User: The target is the 30S ribosome-binding factor RbfA from an unclassified Mycoplasma, and the binder is a 94-residue minibinder.

Target: MRIKMPLSVNHKRKESLYFQALARILHEQTKGPLLRKITLTGAKLSGDASHLELHYTTLSQKIKTEQALQKAVPFLRSRLAREVNPRLVPQLVFKFDTSLERGIKIDAILENLRKK

Starting design: SLAALRAQLATLAYESGFVKRGKNEHLNSKKLSPEGIREYDRRLDYLDDQIDKVLDAIIAEAIANKEKLSDEQKESLVRFLRDVLAFLKEQRNQ

Predicted complex (target, then binder):
């Protein structure tokens, strides 16, 4: 019985497989300095497996990294297809992960407020 | 106006969570519309920008009035900010 509309165990396994493959591809198979500095922090595979949303952080310039990612999507999809051999290669959507940056900012302010 | 800014941040965070739940329901429904996803993302990007502006305003106001805030008020503010951030993280994972 489903209380919510949860995704299947096989769906979640596929999502994890895509996440791990893309992390490896970005780190090992790209040559651009901006793309090699990306850290993936999460993935969300759509219910029909047609879209894969990837969350990321970077130590480099945010805007230039986003642009480099957009240009790299066809390459990343091609390598994902080769490594995973899925029935459907998902469209890739990259979203910058703001939660880490915000957490660091809040921690820094706490220290500032407590001084003196 | 720290109270006003805190209320504004809470309102924005709630709205962001509502929009994220709608997006996730759309993604999970197997009735995916690429234009629909872009609409959710555009709204979420706007809310994220507003959240960051209000957060920065709260931080600036707290620092400017640092000597007027009691230790209890400082702890309440930080707990509030951490609770909002935790709420936003939870909604992303839904």
């Amino acid at each position: 019985m489903r209380i919510k509309m949860p995704l299947s165990v096989n769906h979640k396994r596929k999502e994890s497989l895509y996440f791990q493959a893309l992390a490896r591809i970005l780190h090992e198979q790209t040559k651009g300095p901006l793309l090699r500095k990306i850290t993936l922090t999460g993935a969300k595979l759509s219910g029909d497996a047609s879209h894969l949303e990837l969350h990321y952080t970077t130590l480099s310039q945010k805007i230039k990294t986003e642009q480099a990612l957009q240009k790299a999507v066809p390459f990343l999809r091609s390598r994902l297809a080769r490594e995973v051999n899925p029935r459907l290669v998902p469209q890739l959507v990259f979203k910058f992960d703001t939660s880490l940056e915000r957490g660091i900012k809040i921690d820094a302010i706490l220290e500032n407020l407590r001084k003196k | 106006s720290l109270a006003a800014l805190r209320a504004q941040l809470a309102t924005l965070a709630y709205e962001s969570g509502f929009v994220k739940r709608g997006k996730n329901e759309h993604l999970n429904s197997k009735k995916l519309s690429p234009e629909g996803i872009r609409e959710y993302d555009r709204r979420l990007d706007y809310l994220d920008d507003q959240i960051d502006k209000v957060l920065d305003a709260i931080i600036a106001e707290a620092i400017a009035n640092k000597e007027k805030l009691s230790d209890e008020q400082k702890e309440s503010l930080v707990r509030f900010l951490r609770d909002v951030l935790a709420f936003l993280k939870e909604q992303r994972n839904q």

How does the binder sit?

Expert: The structures and binding changes here are all computed, not measured in the lab. The binder's second and third helices lie along a target helix, with binder Ile59, Val78, Leu81 and Leu85 against target Ile106, Ile109 and Leu110. Binder Asp48 and Asp52 form salt bridges with target Arg102. The end of the first helix and the following loop meet the target's strands, with binder Leu27 on target Lys44 and binder Leu32 on target His51.

User: Does the L32Y, D41A, K66Q mutant hold onto the target as well as the starting design?

Expert: No, it is predicted to hold on far less well. In the starting design, binder Leu32 rests on target His51, Asp41 sits near the like-charged target Glu53, and Lys66 touches target Leu113 and hydrogen-bonds to the Asn112 backbone. The mutant has no reliable placement, so the cause is unclear. The starting design remains the working design.

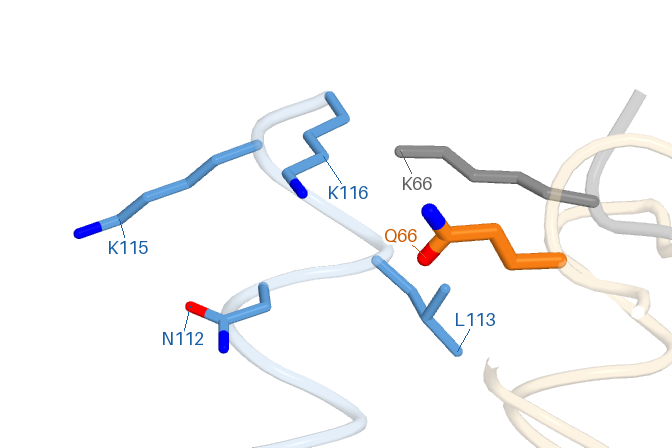
K66Q near target Asn112, Leu113, Lys115 and Lys116, with the old side chain gray, the new one orange and target residues blue. Here and below, any dashes link polar atoms that lie close in one sampled model; some don't hold up in repeat predictions, and the text doesn't count them.

User: Is the L27I, K66E, Q94K mutant a weaker or stronger partner?

Expert: Weaker, the prediction suggests, so it is dropped. Binder Ile27 keeps leucine's contacts and adds target Ser46, while position 94 has no lasting contact either way. Binder Glu66 trades the hydrogen bond to target Asn112 for a salt bridge with Lys116. That residue ends the target chain and may be too mobile to make a good anchor.

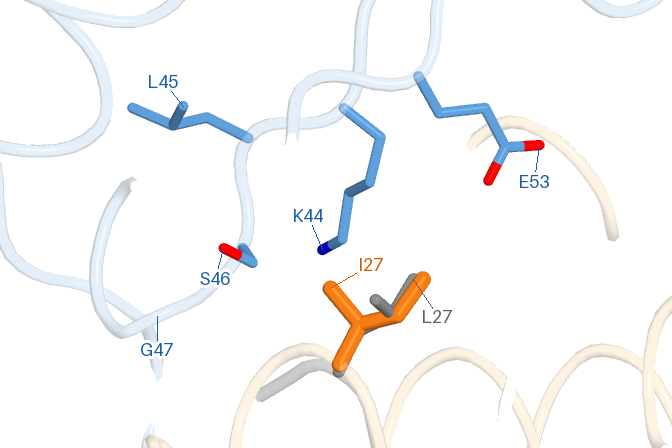
L27I beside target Lys44, Leu45, Ser46, Gly47 and Glu53.

User: Does L27W, L55F, R82Y show enhanced affinity over the working design?

Expert: Yes, predicted affinity is enhanced, and this becomes the working design. Where leucine leaned on target Lys44, binder Trp27 spreads across Lys44, Leu45, Ser46, His51, Leu52 and Glu53, keeping the backbone hydrogen bond to Gly47. Binder Phe55 stays on target Arg102 and also reaches Ile106. Binder Tyr82 covers Ile106 too, and hydrogen-bonds to target Asp107 in place of arginine's salt bridge.

Broad rings plausibly bury more surface, outweighing the lost contacts from binder Asn28 to target Lys44 and binder Ile59 to target Lys105, though no single mutation can take the credit.

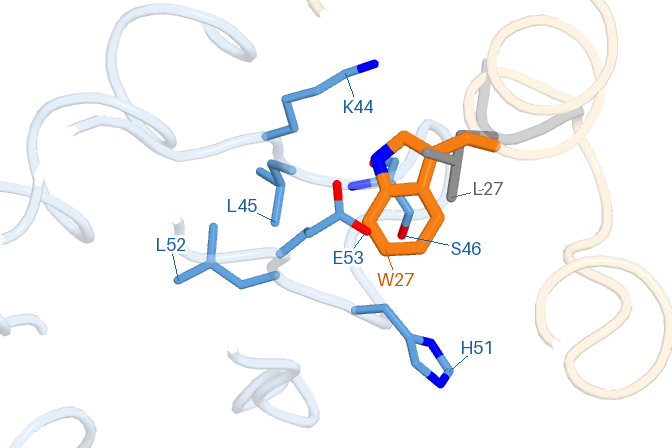
L27W beside target Lys44, Leu45, Ser46, His51, Leu52 and Glu53.

User: Could you check whether K30G, E75D, L77V gives the target a stronger partner?

Expert: No, an equivalent one in the prediction, and it is not kept. Binder position 30 only grazes the target loop around Asp48, and positions 75 and 77 stay clear before and after. Binder Ile37 takes over from Leu32 on target His51, and binder Lys66 loses its hydrogen bond to target Asn112, with no evident net cost.

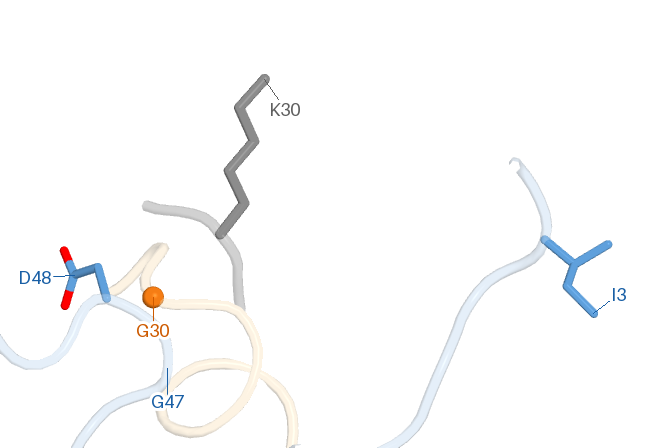
K30G near target Ile3, Gly47 and Asp48.

User: Does W27E, D45Y, D71Y still hold on as well?

Expert: No, its predicted hold is far weaker, and it is discarded. Binder Glu27 keeps none of tryptophan's contacts, and binder Leu32 leaves target His51. Neither new tyrosine engages the target, though the aspartates they replace did little there. The likeliest cause is exchanging a broad ring for an acid on a patch that includes the negative target Glu53.

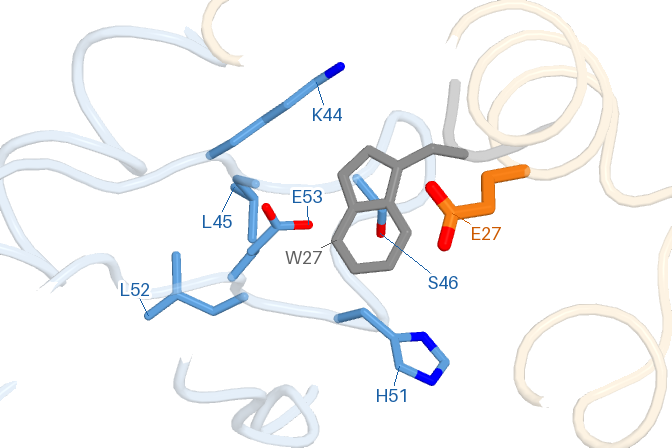
W27E with target Lys44, Leu45, Ser46, His51, Leu52 and Glu53.

User: Is D41Y, D52E, R92Y weaker or stronger?

Expert: Much weaker by prediction, so the working design stands. Binder Tyr41 hydrogen-bonds to target Glu53 but gives up aspartate's salt bridge with Lys95. Binder Tyr92 stays on target His55 but cannot replace arginine's charge pairing with Asp97. The longer binder Glu52 still pairs with target Arg102, yet nears the negative Glu101, and binder Asp48 loses its own bridge to Arg102. Together, these disrupted charge pairs probably explain the drop.

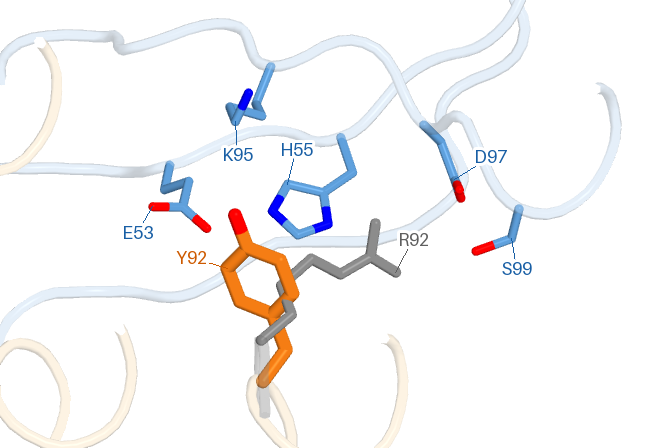
R92Y among target Glu53, His55, Lys95, Asp97 and Ser99.

User: Does K30P, Y82R, K89Q enhance affinity?

Expert: No, computed affinity is comparable, so nothing carries forward. Binder Pro30 brushes target Asp48 as lysine did, and binder Gln89 adds a hydrogen bond to the existing contact with target Ser99. Binder Arg82 lies on target Ile106 like tyrosine, and meets Asp107 with a salt bridge. Either residue seems able to offer both a nonpolar surface and a polar tip.

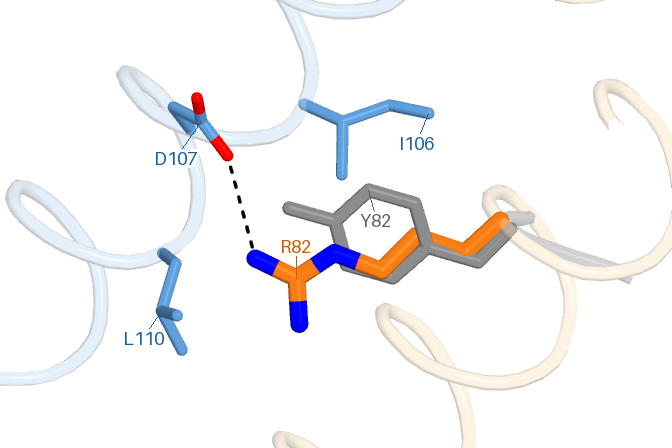
Y82R beside target Ile106, Asp107 and Leu110.

User: Would D52S, A62G, L81Q give the target a stronger partner?

Expert: No, a far weaker one is predicted, with no dependable pose, and it is set aside. Serine lacks the charge that paired binder Asp52 with target Arg102, and glutamine puts a polar group where binder Leu81 met target Ile106. Glycine may also loosen the helix where binder Ala62 skimmed target Ile109 and Leu113. Any of these could contribute.

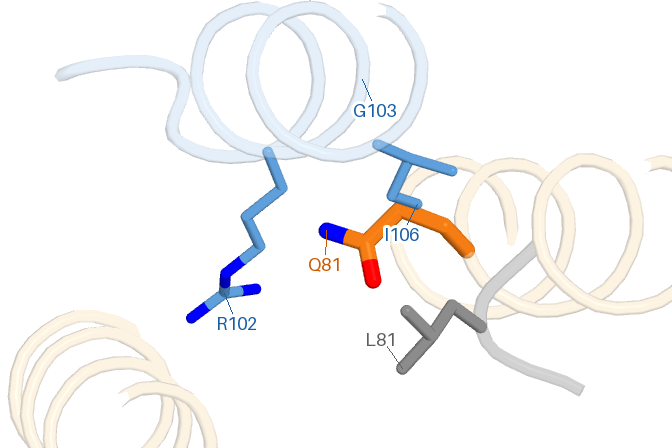
L81Q, overlaid on the working design's pose, with target Arg102, Gly103 and Ile106.

User: Does the N24A, K30F, L77G mutant keep its hold on the target?

Expert: No, it is expected to hold on far less well, so it is dropped. The model cannot place it with confidence. Alanine cannot make binder Asn24's hydrogen bond to target Lys44, and phenylalanine adds a bulky ring where binder Lys30 only skimmed target Asp48. Binder Leu77 has no regular target contact, so any harm from glycine would probably come through destabilizing the third helix.

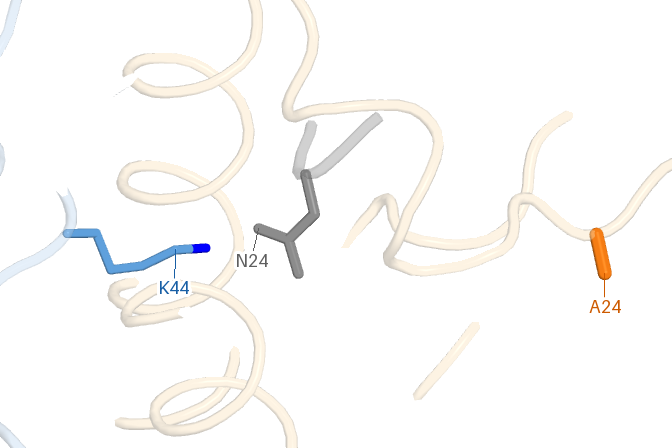
N24A, overlaid on the working design's pose, with target Lys44.

User: Is D49R, F87L, K89I a weaker or stronger partner?

Expert: Stronger, according to the prediction, and it becomes the working design. Binder Ile89 rests on target Ser99 as lysine did, while positions 49 and 87 stay off the target before and after. The contacts do not explain the gain.

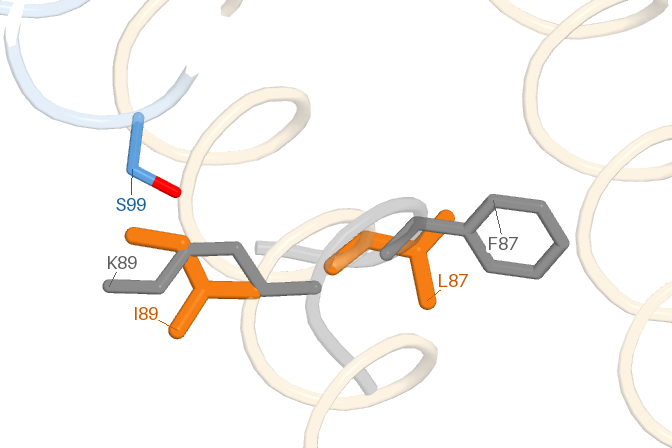
K89I and F87L, with target Ser99.

User: Does L32G, D41N, K74R improve affinity over this working design?

Expert: No, predicted affinity is diminished, and the mutant is not kept. Binder Gly32 loses leucine's packing on target His51 and its backbone hydrogen bond to target Asp48. Binder Asn41 hydrogen-bonds to target Glu53 but surrenders the bridge to Lys95, which binder Asp45 picks up. Binder Arg74 stays on target Leu113 and adds a hydrogen bond to its backbone. The losses at 32 and 41 seem to outweigh these gains.

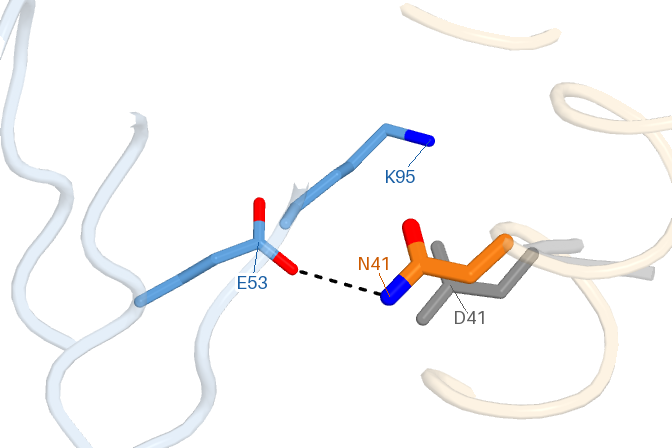
D41N near target Glu53 and Lys95.

User: Could you check A62R, E75R, L85Q for a stronger partner?

Expert: It is predicted to be a far weaker one, without a trustworthy pose, so the working design stays. Arginine may crowd the spot where binder Ala62 skims target Ile109 and Leu113. Binder Glu75 pairs with target Arg114 in the working design, so reversing its charge could repel. Glutamine also makes binder Leu85's contact with target Arg102 and Ile106 more polar. These effects cannot be separated.

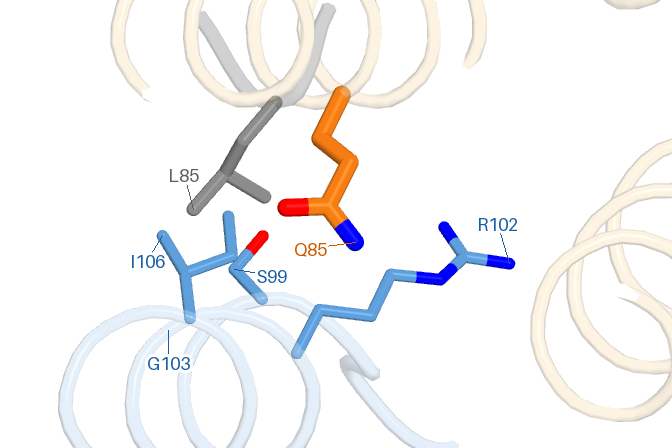
L85Q, overlaid on the working design's pose, with target Ser99, Arg102, Gly103 and Ile106.

User: Does I59V, A62R, Y82F hold on as well as before?

Expert: No, the modelled hold is far weaker, with no settled placement, and it is discarded. Valine shortens binder Ile59, which lay on target Ile109, and phenylalanine lacks the hydroxyl linking binder Tyr82 to target Asp107. A62R recurs here, which makes crowding at that position a suspect, though it is never tested alone.

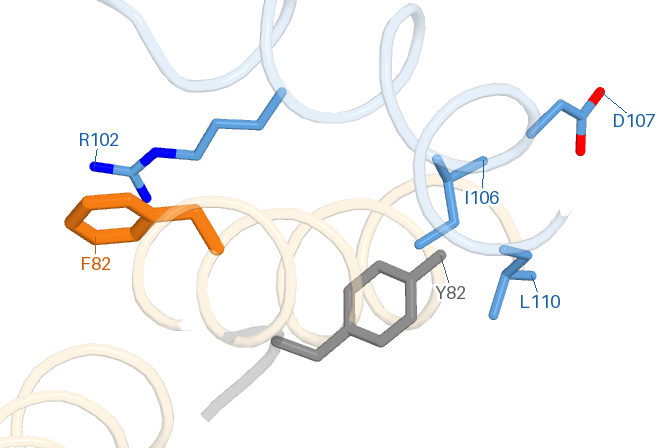
Y82F with target Arg102, Ile106, Asp107 and Leu110.

User: Is N24E, L32S, K66Q a weaker or stronger partner?

Expert: Far weaker, the model indicates, so it is left behind. Binder Glu24 turns the hydrogen bond with target Lys44 into a salt bridge. However, binder Ser32 loses leucine's contacts with target Asp48 and His51, and binder Gln66 only brushes target Asn112 and Leu113, which lysine engaged. Loosening both ends of the interface plausibly costs more than the new bridge returns.

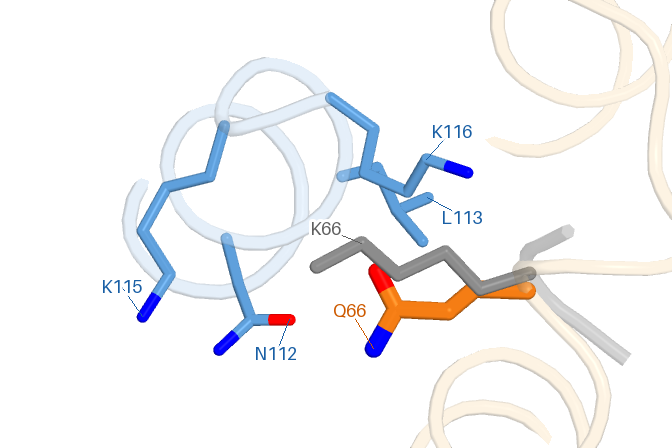
K66Q near target Asn112, Leu113, Lys115 and Lys116.

User: Does S29G, D41Q, D48E show enhanced affinity?

Expert: No, computed affinity is diminished, and the working design is unchanged. Binder position 29 still just skims the target, and binder Glu48 keeps the bridge to target Arg102. Binder Gln41 touches target Lys95 without aspartate's charge pairing. That is the clearest loss, suggesting that attraction to Lys95 matters more than repulsion from nearby Glu53.

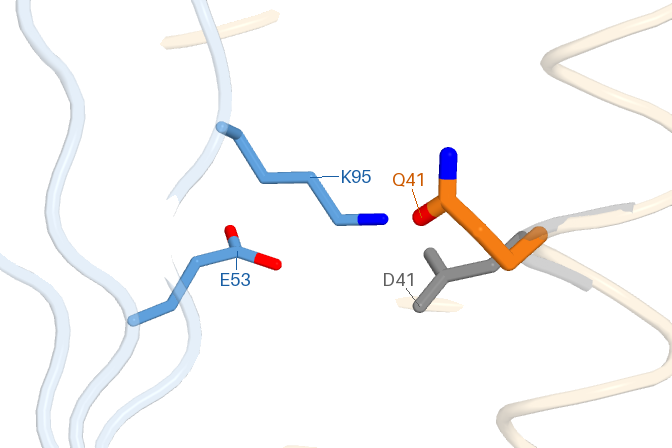
D41Q near target Glu53 and Lys95.

User: Would W27Y, N28W, L32K make a stronger partner?

Expert: No, a weaker one is predicted, and it is not adopted. Binder Tyr27 loses tryptophan's reach to target Leu45, His51 and Leu52. Binder Trp28 extends asparagine's contact with target Leu7 to His11, Lys44 and Gly47. Binder Lys32 leaves target His51 for Ser46, Ser50 and a salt bridge with Asp48. The new contacts apparently fail to make up for the lost packing around His51.

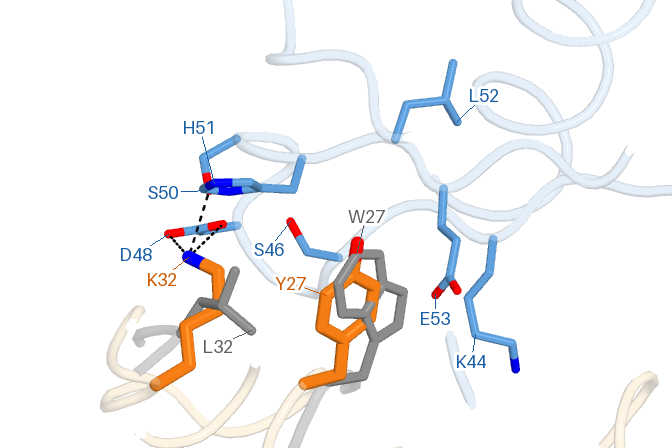
W27Y and L32K with target Lys44, Ser46, Asp48, Ser50, His51, Leu52 and Glu53.

User: Which design is best overall, and what does this target want?

Expert: The best carries L27W, L55F, R82Y, D49R, F87L and K89I. It has a confidently modelled interface and is predicted to bind far better than the starting design.

Final design: SLAALRAQLATLAYESGFVKRGKNEHWNSKKLSPEGIREYDRRLDYLDRQIDKVFDAIIAEAIANKEKLSDEQKESLVRFLYDVLALLIEQRNQ

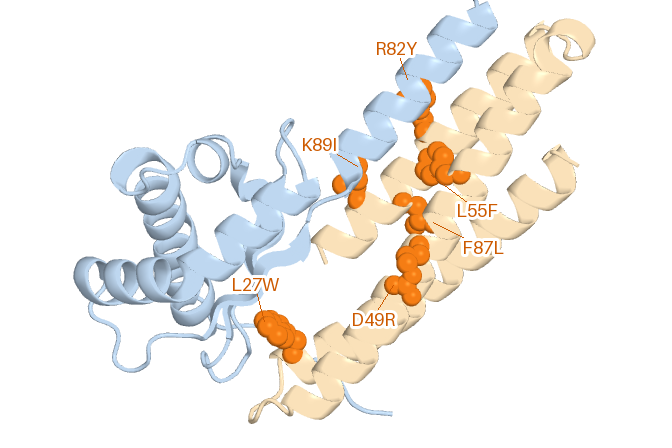
The final complex, with the target pale blue, the binder pale orange and side chains that differ from the start as orange spheres.

Because the mutations come in groups, each preference is an inference. On the target's strands, the predictions favor a broad ring at binder position 27, with tryptophan the best of those tried, and leucine at 32 against target His51. Along the target helix, they favor nonpolar binder residues, Phe55, Ile59, Val78, Leu81 and Leu85, covering target Ile106, Ile109 and Leu110. Binder position 82 suits tyrosine or arginine, which can both pack and bond to target Asp107.

Around that packing, they favor matched charges: binder Asp48 and Asp52 for target Arg102, binder Asp41 for target Lys95, and binder Arg92 for target Asp97. They also favor keeping binder Lys66 by target Asn112 and Leu113, and a small alanine at 62. The changes to avoid are an acid at binder position 27, polar residues at 81 or 85, arginine at 62, and trading away established packing or salt bridges for new contacts at the rim.